# Fitting a nanobody to the flagellar chaperone FliS

The surface this nanobody covered was a stretch of helices, with leucines, an isoleucine, a valine and a tryptophan set among charged side chains. It belongs to FliS, a flagellar secretion chaperone, here from an unclassified member of the Acidobacteriota. Nothing was measured at the bench: every structure and outcome below was computed.

Target sequence: MVHASRAAQHYVQTQVRSSSPLELVVMLYDGAIRSVTTALDAMARGDIRTRRDAISKALAIVGELQGTLNMERGGEIAERLDALYTWMTDSIVEATVKQDPKPLEDVRRILDVLRDGWQQIAARPVPEPVA

Starting nanobody: QVQLQESGGGLVQAGGSLRLSCAASGRTSRTVAMGWFRQAPGKEREFVAAIILLIGITNYADSVKGRFTISRDNAKNTVYLQMNSLKPEDTAVYYCAASRGRFREESADYWGQGTQVTVSS

Backbone model:
Amino acid sequence: MVHASRAAQHYVQTQVRSSSPLELVVMLYDGAIRSVTTALDAMARGDIRTRRDAISKALAIVGELQGTLNMERGGEIAERLDALYTWMTDSIVEATVKQDPKPLEDVRRILDVLRDGWQQIAARPVPEPVA
Amino acid sequence: QVQLQESGGGLVQAGGSLRLSCAASGRTSRTVAMGWFRQAPGKEREFVAAIILLIGITNYADSVKGRFTISRDNAKNTVYLQMNSLKPEDTAVYYCAASRGRFREESADYWGQGTQVTVSS
């Protein structure tokens, strides 16, 4: 923790004090990962309807995650997350347009890493406010 | 808005190693990925490696997998390309690039000036 980025530490403190529970964020990540996995499986077997439904849900969940960012208090980390969510949305669209699983696989890798990061934050005790 | 400066190129014998650096300056918070392309004489520029800056996820061209490693130092806004087991075919000008979107030649937003890597047989 002492070696963690001060910007990352500050963003975590800001996010914890918002009205949005960290457990909801992790559940949204789980939903997005399931949706992307379903889309990848459907692409591999040529199931167009399942793929479309899964893609639509993945896009909705990533949009929800992006909409919950605390841009007012989150500083540079919130800006970087916002840019990464936009990148993921663009990648999901690209995978659909090009019928290419690689951008979706990239999105799943990113979601896994971010989910693990949020879970580690959710497991920590919240520091008591000073004075 | 973002300026990229490569360093670390040079002449090396086949089987040797080099480490390239790319320092980013300016307004970097909207940059999602950084990485490297290379261009050999008479050839089109080709993708080498990329890294997602926030989380460190990497991608490599098949021709360099297992030999090259891309990494990032967040405190220095610098990306590195460790190149091992170099071959004459790796001879090229190596360009650092930064992107707000997918890391592709046609969509990269910022480019460095390039650094020459020459691998002698």

Residues are numbered sequentially along each chain, not by an antibody scheme. In the starting model, the nanobody's first binding loop, CDR1, lay along the target from Glu79 to Trp87. CDR2 reached the hydrophobic patch around target Ile110, and CDR3 met target Trp87 and nearby acidic residues. Each mutant was built on the best design so far, called the working design, and compared with it.

## 1. L54I

The L54I mutant's predicted affinity was lower than the starting design's. In CDR2, Leu54 rested against target Arg80 and Leu81, and isoleucine kept those partners. Branching closer to the backbone may have fitted less well, but the contacts alone did not explain the loss. Leucine stayed.

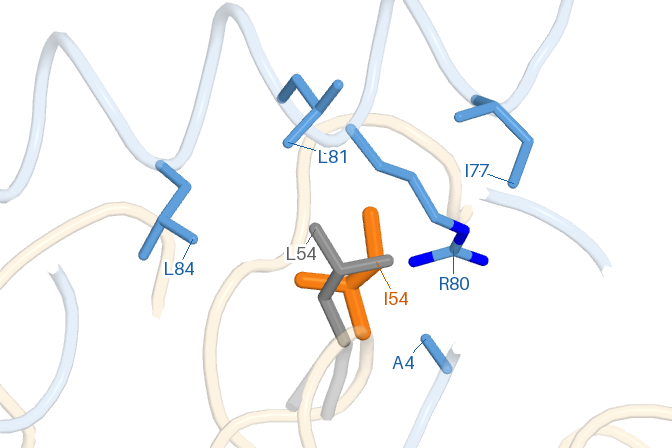
L54I near target Arg80, Leu81 and Leu84, with the old side chain in gray, the new one in orange and target residues in blue. In every panel, a dashed line is a polar contact in that particular model; the text goes by what most predictions agree on, which may be fewer bonds.

## 2. G101S+S107N

For G101S+S107N, the predicted outcome was a gain of affinity. In CDR3, Gly101 had made a backbone hydrogen bond to target Trp87, which serine only grazed. Neither residue at binder position 107 made lasting contact. Hydrogen bonds from binder Thr28 to target Arg80 and from binder Arg102 to target Ser91 also disappeared.

The contacts did not account for the gain, and neither change could be credited alone. Both entered the working design.

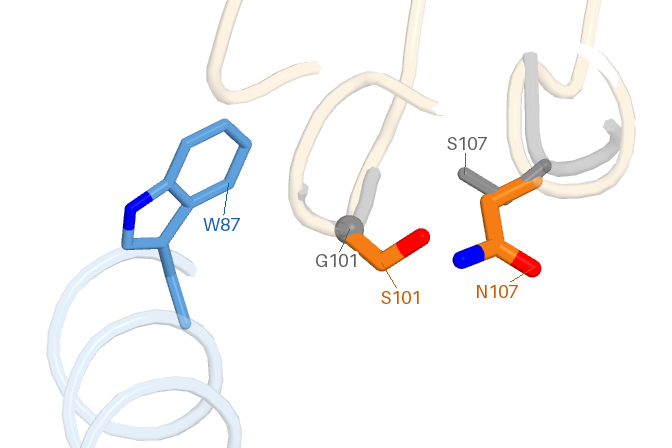
G101S+S107N, shown with target Trp87.

## 3. T31N

T31N seemed to hurt binding in the prediction. Threonine and asparagine at this CDR1 position both merely brushed target Arg80. Elsewhere, binder Asn59 lost its hydrogen bond to target Lys102, so the effect may have been indirect. The change was dropped.

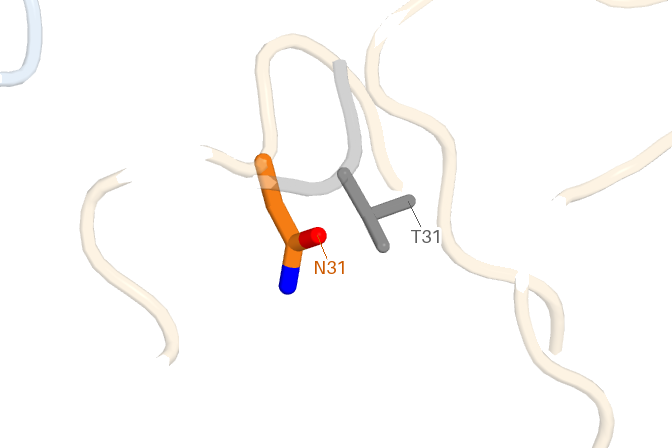
T31N, with no target residue close enough to draw.

## 4. L54I

According to the model, L54I decreased binding in the updated working design too. Leucine touched target Arg80 and Leu81, whereas isoleucine this time reached only Arg80. Since the two side chains are isomers, the repeated loss suggested that shape mattered here. Leu54 was retained.

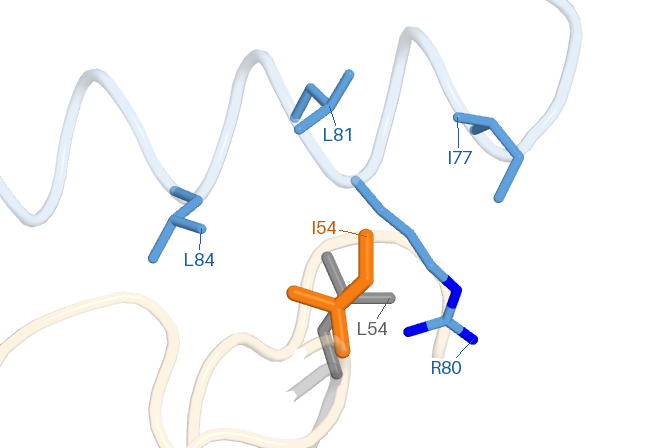
L54I among target Ile77, Arg80, Leu81 and Leu84.

## 5. V32L

Predicted affinity was far lower for V32L than for the working design. Val32 of CDR1 had nestled against target Ala83, Leu84 and Trp87. With leucine, the nanobody could not be placed reliably, leaving no new contacts to interpret. The space was probably too tight for a larger side chain, and valine stayed.

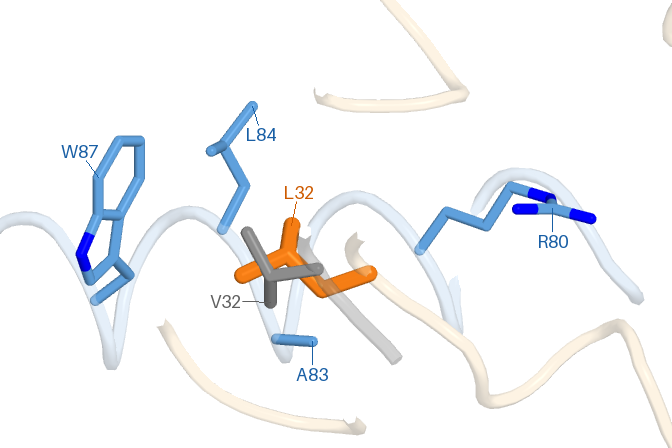
V32L beside target Ala83, Leu84 and Trp87.

## 6. I52T

The computed outcome for I52T was a large loss of affinity. In the working design, Ile52 of CDR2 leaned on target Ile110, while threonine only skimmed target Trp87. Binder Leu54 also lost target Arg80, and binder Ile57 lost target Ile110 and Val113. A smaller, polar residue apparently failed to support the loop's hydrophobic packing, and it was discarded.

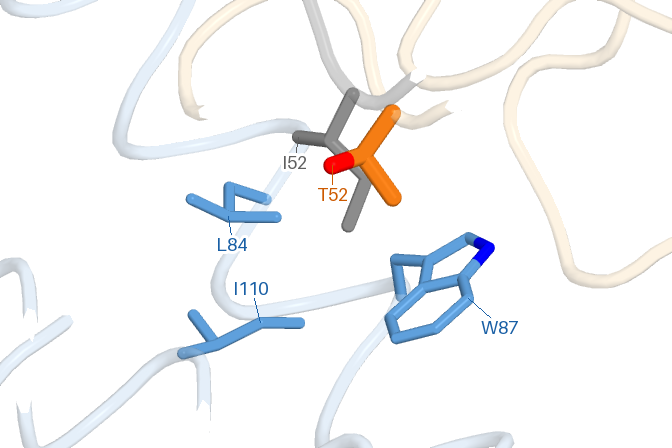
I52T with target Leu84, Trp87 and Ile110.

## 7. I55M

I55M appeared to weaken modelled binding. Ile55 of CDR2 sat against target Ile110, Val113 and Leu114. Methionine kept the latter two, gave up Ile110 and reached target Ala4 and Leu84. Its long, flexible chain may have suited the patch less well than a compact, branched one, despite the wider reach. It was not kept.

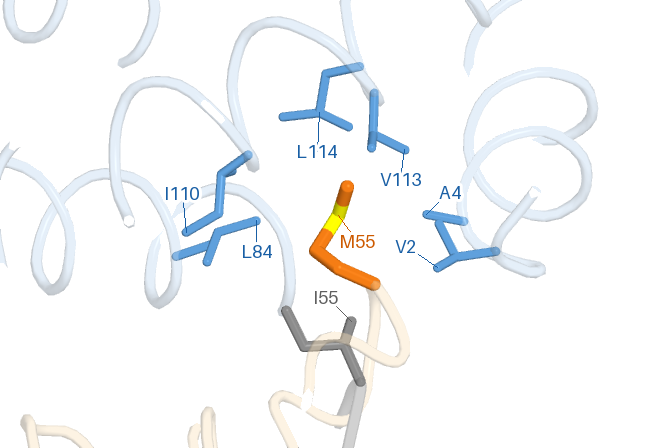
I55M amid target Ala4, Leu84, Ile110, Val113 and Leu114.

## 8. R102H

In the model, R102H decreased binding. Arg102 of CDR3 lay against target Trp87, Ser91 and Pro103 and formed salt bridges with target Glu94 and Asp106. Histidine, shorter and mostly uncharged, managed only a glancing contact with Trp87. Binder Thr28 regained its backbone hydrogen bond to target Arg80, apparently too little compensation. Arginine stayed.

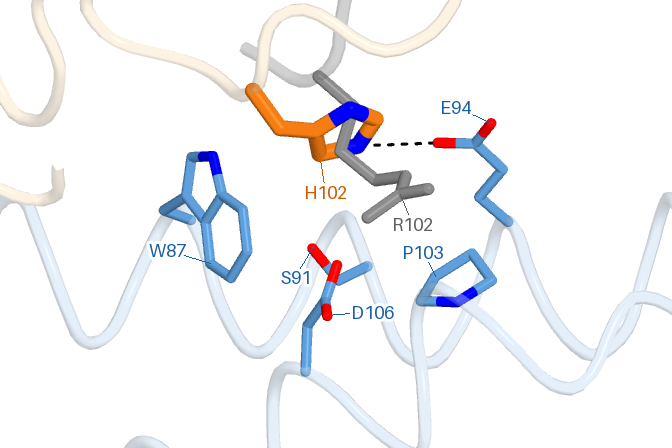
R102H with target Trp87, Ser91, Glu94, Pro103 and Asp106.

## 9. V32I

The V32I mutant's computed affinity fell far below the working design's. Valine's fit against target Ala83, Leu84 and Trp87 again gave way to a complex too uncertain to read. Leucine and isoleucine each add one carbon but branch differently, making size the likelier problem. Val32 remained.

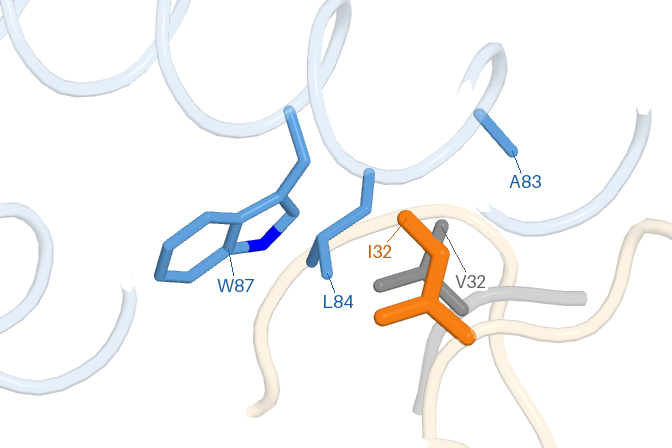
V32I next to target Ala83, Leu84 and Trp87.

## 10. R102M

For R102M, the prediction was a large loss of affinity. Methionine hardly touched target Trp87 and could not replace arginine's salt bridges. Binder Glu105 gained a salt bridge to target Lys98, and binder Arg104 no longer sat near that like charge, but binder Asn59 lost its bond to target Lys102. A long side chain without charge seemed insufficient, and the mutant was set aside.

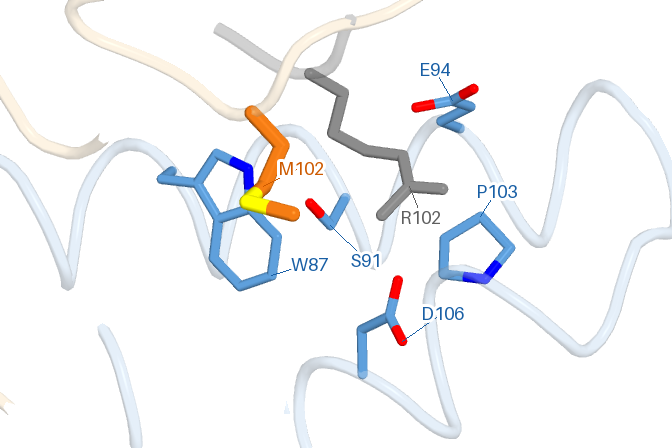
R102M alongside target Trp87, Glu94 and Asp106.

## 11. R102T

R102T looked very damaging to predicted binding. Threonine both touched and hydrogen-bonded to target Trp87, but arginine's other contacts were gone. CDR1 loosened too: Arg30 lost target Glu79 and Ala83, and Val32 lost target Trp87. Holding the tryptophan was apparently only part of arginine's job, and the working design was unchanged.

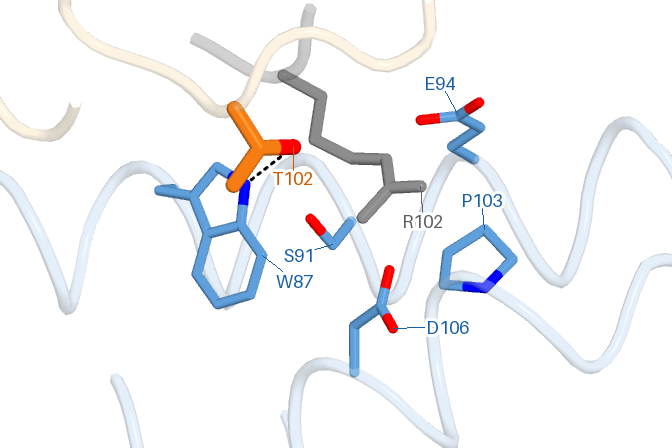
R102T near target Trp87, Ser91, Glu94 and Asp106.

## 12. T28W

The model indicated that T28W decreased binding. Thr28 of CDR1 had only brushed target Arg80, and tryptophan settled against it. However, binder Arg30 lost its hydrogen bond to the backbone of target Glu79 and its contact with target Ala83. The bulky ring may have gained its contact at a neighbor's expense. Threonine stayed.

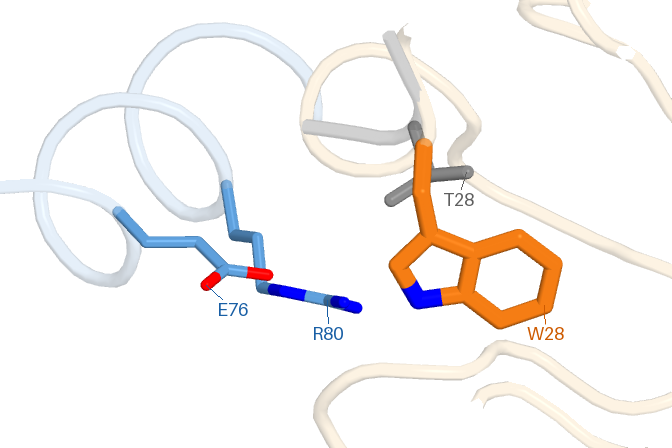
T28W with target Glu76 and Arg80, the old binder laid onto the new pose.

## 13. S101P+R104K

Compared with the working design, S101P+R104K had far lower predicted affinity. In CDR3, Ser101 had grazed target Trp87, while Arg104 formed a salt bridge with target Glu94 close to the positive charge of target Lys98. The mutant yielded no trustworthy placement. Proline may have distorted the loop, or lysine may have substituted poorly, but the effects could not be separated. Both changes were dropped.

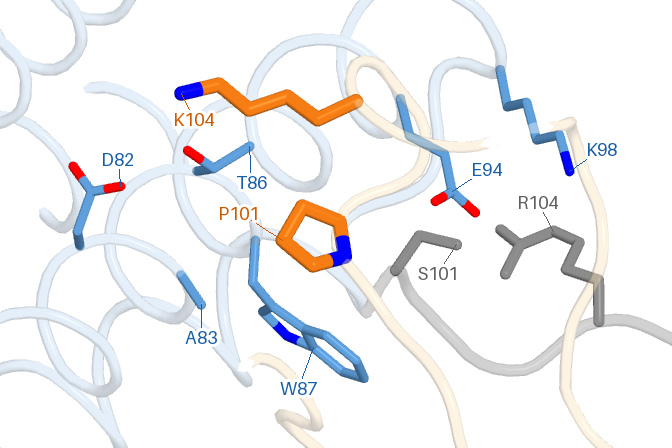
S101P+R104K laid onto the earlier design's pose, with target Trp87, Glu94 and Lys98.

## 14. R30Y

The predicted outcome for R30Y was essentially no change in affinity. Arg30 of CDR1 had a hydrogen bond to the backbone of target Glu79, a salt bridge with target Asp82 and contact with target Ala83. Tyrosine simply lay against Glu79, and binder Asn59 lost its bond to target Lys102. This salt bridge therefore seemed replaceable, but with no gain, arginine stayed.

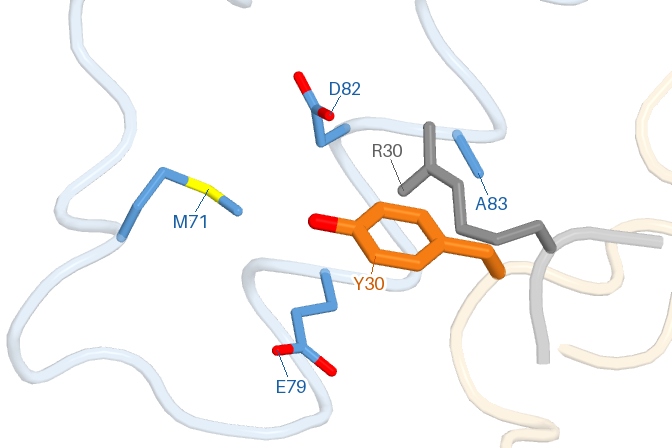
R30Y among target Met71, Glu79, Asp82 and Ala83.

## 15. A108I

A108I seemed to help binding in the model. Neither alanine nor isoleucine at this CDR3 position made steady contact with FliS. Elsewhere, hydrogen bonds returned between binder Thr28 and target Arg80 and between binder Arg102 and target Ser91, although Arg102 also came near the like charge of target Lys102. Isoleucine may have steadied the loop from within the nanobody. The change joined the working design.

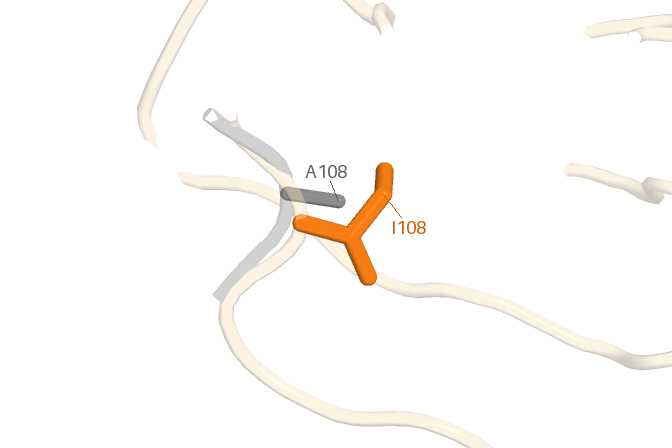
A108I, with no target residue near enough to show.

## 16. I55V

According to the model, I55V increased binding. Valine kept isoleucine's contacts with target Ile110, Val113 and Leu114. Binder Leu54 now reached target Leu84, and binder Thr28 regained its backbone hydrogen bond to target Arg80, while binder Thr58 lost its own to target Arg109. Trimming one carbon may have let CDR2 settle more snugly, consistent with the longer methionine faring worse. Valine was carried forward.

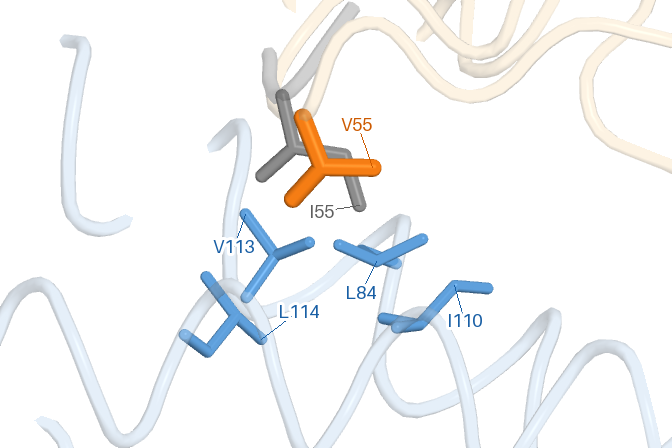
I55V with target Leu84, Ile110, Val113 and Leu114.

## 17. R102G

The R102G mutant's predicted affinity was far lower than the working design's. Glycine lost arginine's packing, hydrogen bond and salt bridges, leaving a faint touch on target Trp87. Binder Arg104 also lost its salt bridge to target Glu94.

Binder Ser101, which by now had a backbone hydrogen bond to target Trp87, traded it for a bond to target Asp90. Contacts gained between binder Ala33 and target Trp87, and between binder Thr58 and target Arg109, apparently could not compensate. Arginine was kept.

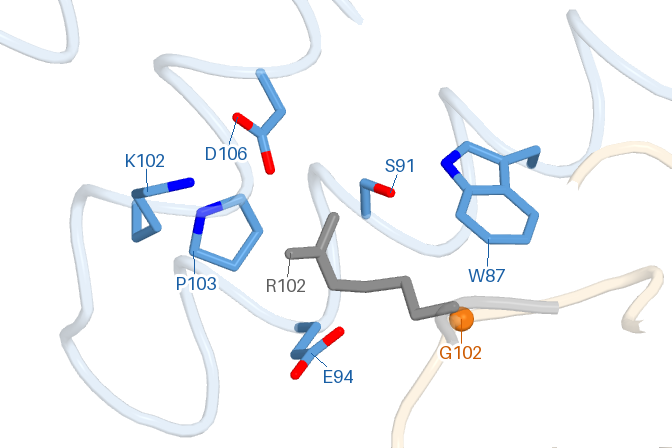
R102G with target Trp87, Ser91, Glu94, Lys102 and Asp106.

## What FliS wants from a binder

The best design carried I55V+G101S+S107N+A108I. It was predicted to bind far better than the starting nanobody, with a confidently modelled interface.

Final sequence: QVQLQESGGGLVQAGGSLRLSCAASGRTSRTVAMGWFRQAPGKEREFVAAIILLVGITNYADSVKGRFTISRDNAKNTVYLQMNSLKPEDTAVYYCAASRSRFREENIDYWGQGTQVTVSS

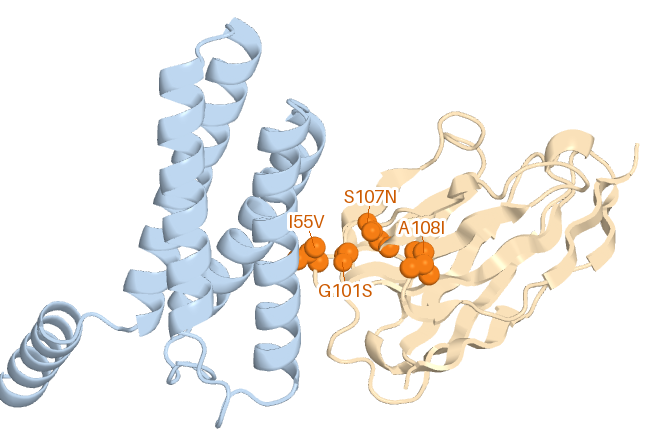
The final complex, with the target in pale blue, the binder in pale orange and side chains that differ from the start as orange spheres.

The predictions favored arginine at binder position 102, where its long chain could lie along target Trp87 while its charge reached target Glu94 and Asp106. Histidine, methionine, threonine and glycine all fared worse. The salt bridge from binder Arg30 seemed less important, since tyrosine did about as well.

They also favored closely sized hydrophobic residues: binder Val32 against target Ala83, Leu84 and Trp87, binder Ile52 against target Trp87 and Ile110, and binder Leu54 against target Arg80, Leu81 and Leu84. At binder position 55, compact valine suited target Ile110, Val113 and Leu114 best of the residues tried. In CDR3, Ile108 helped without steady target contact, and Ser101 and Asn107 helped as a pair.

The predictions argued against extra bulk at binder positions 28, 32 and 55, a small polar residue at 52, isoleucine at 54, asparagine at 31, and proline at 101 combined with lysine at 104. Overall, they favored snug hydrophobic packing beside an arginine anchor, and a new contact was no guarantee of a better design.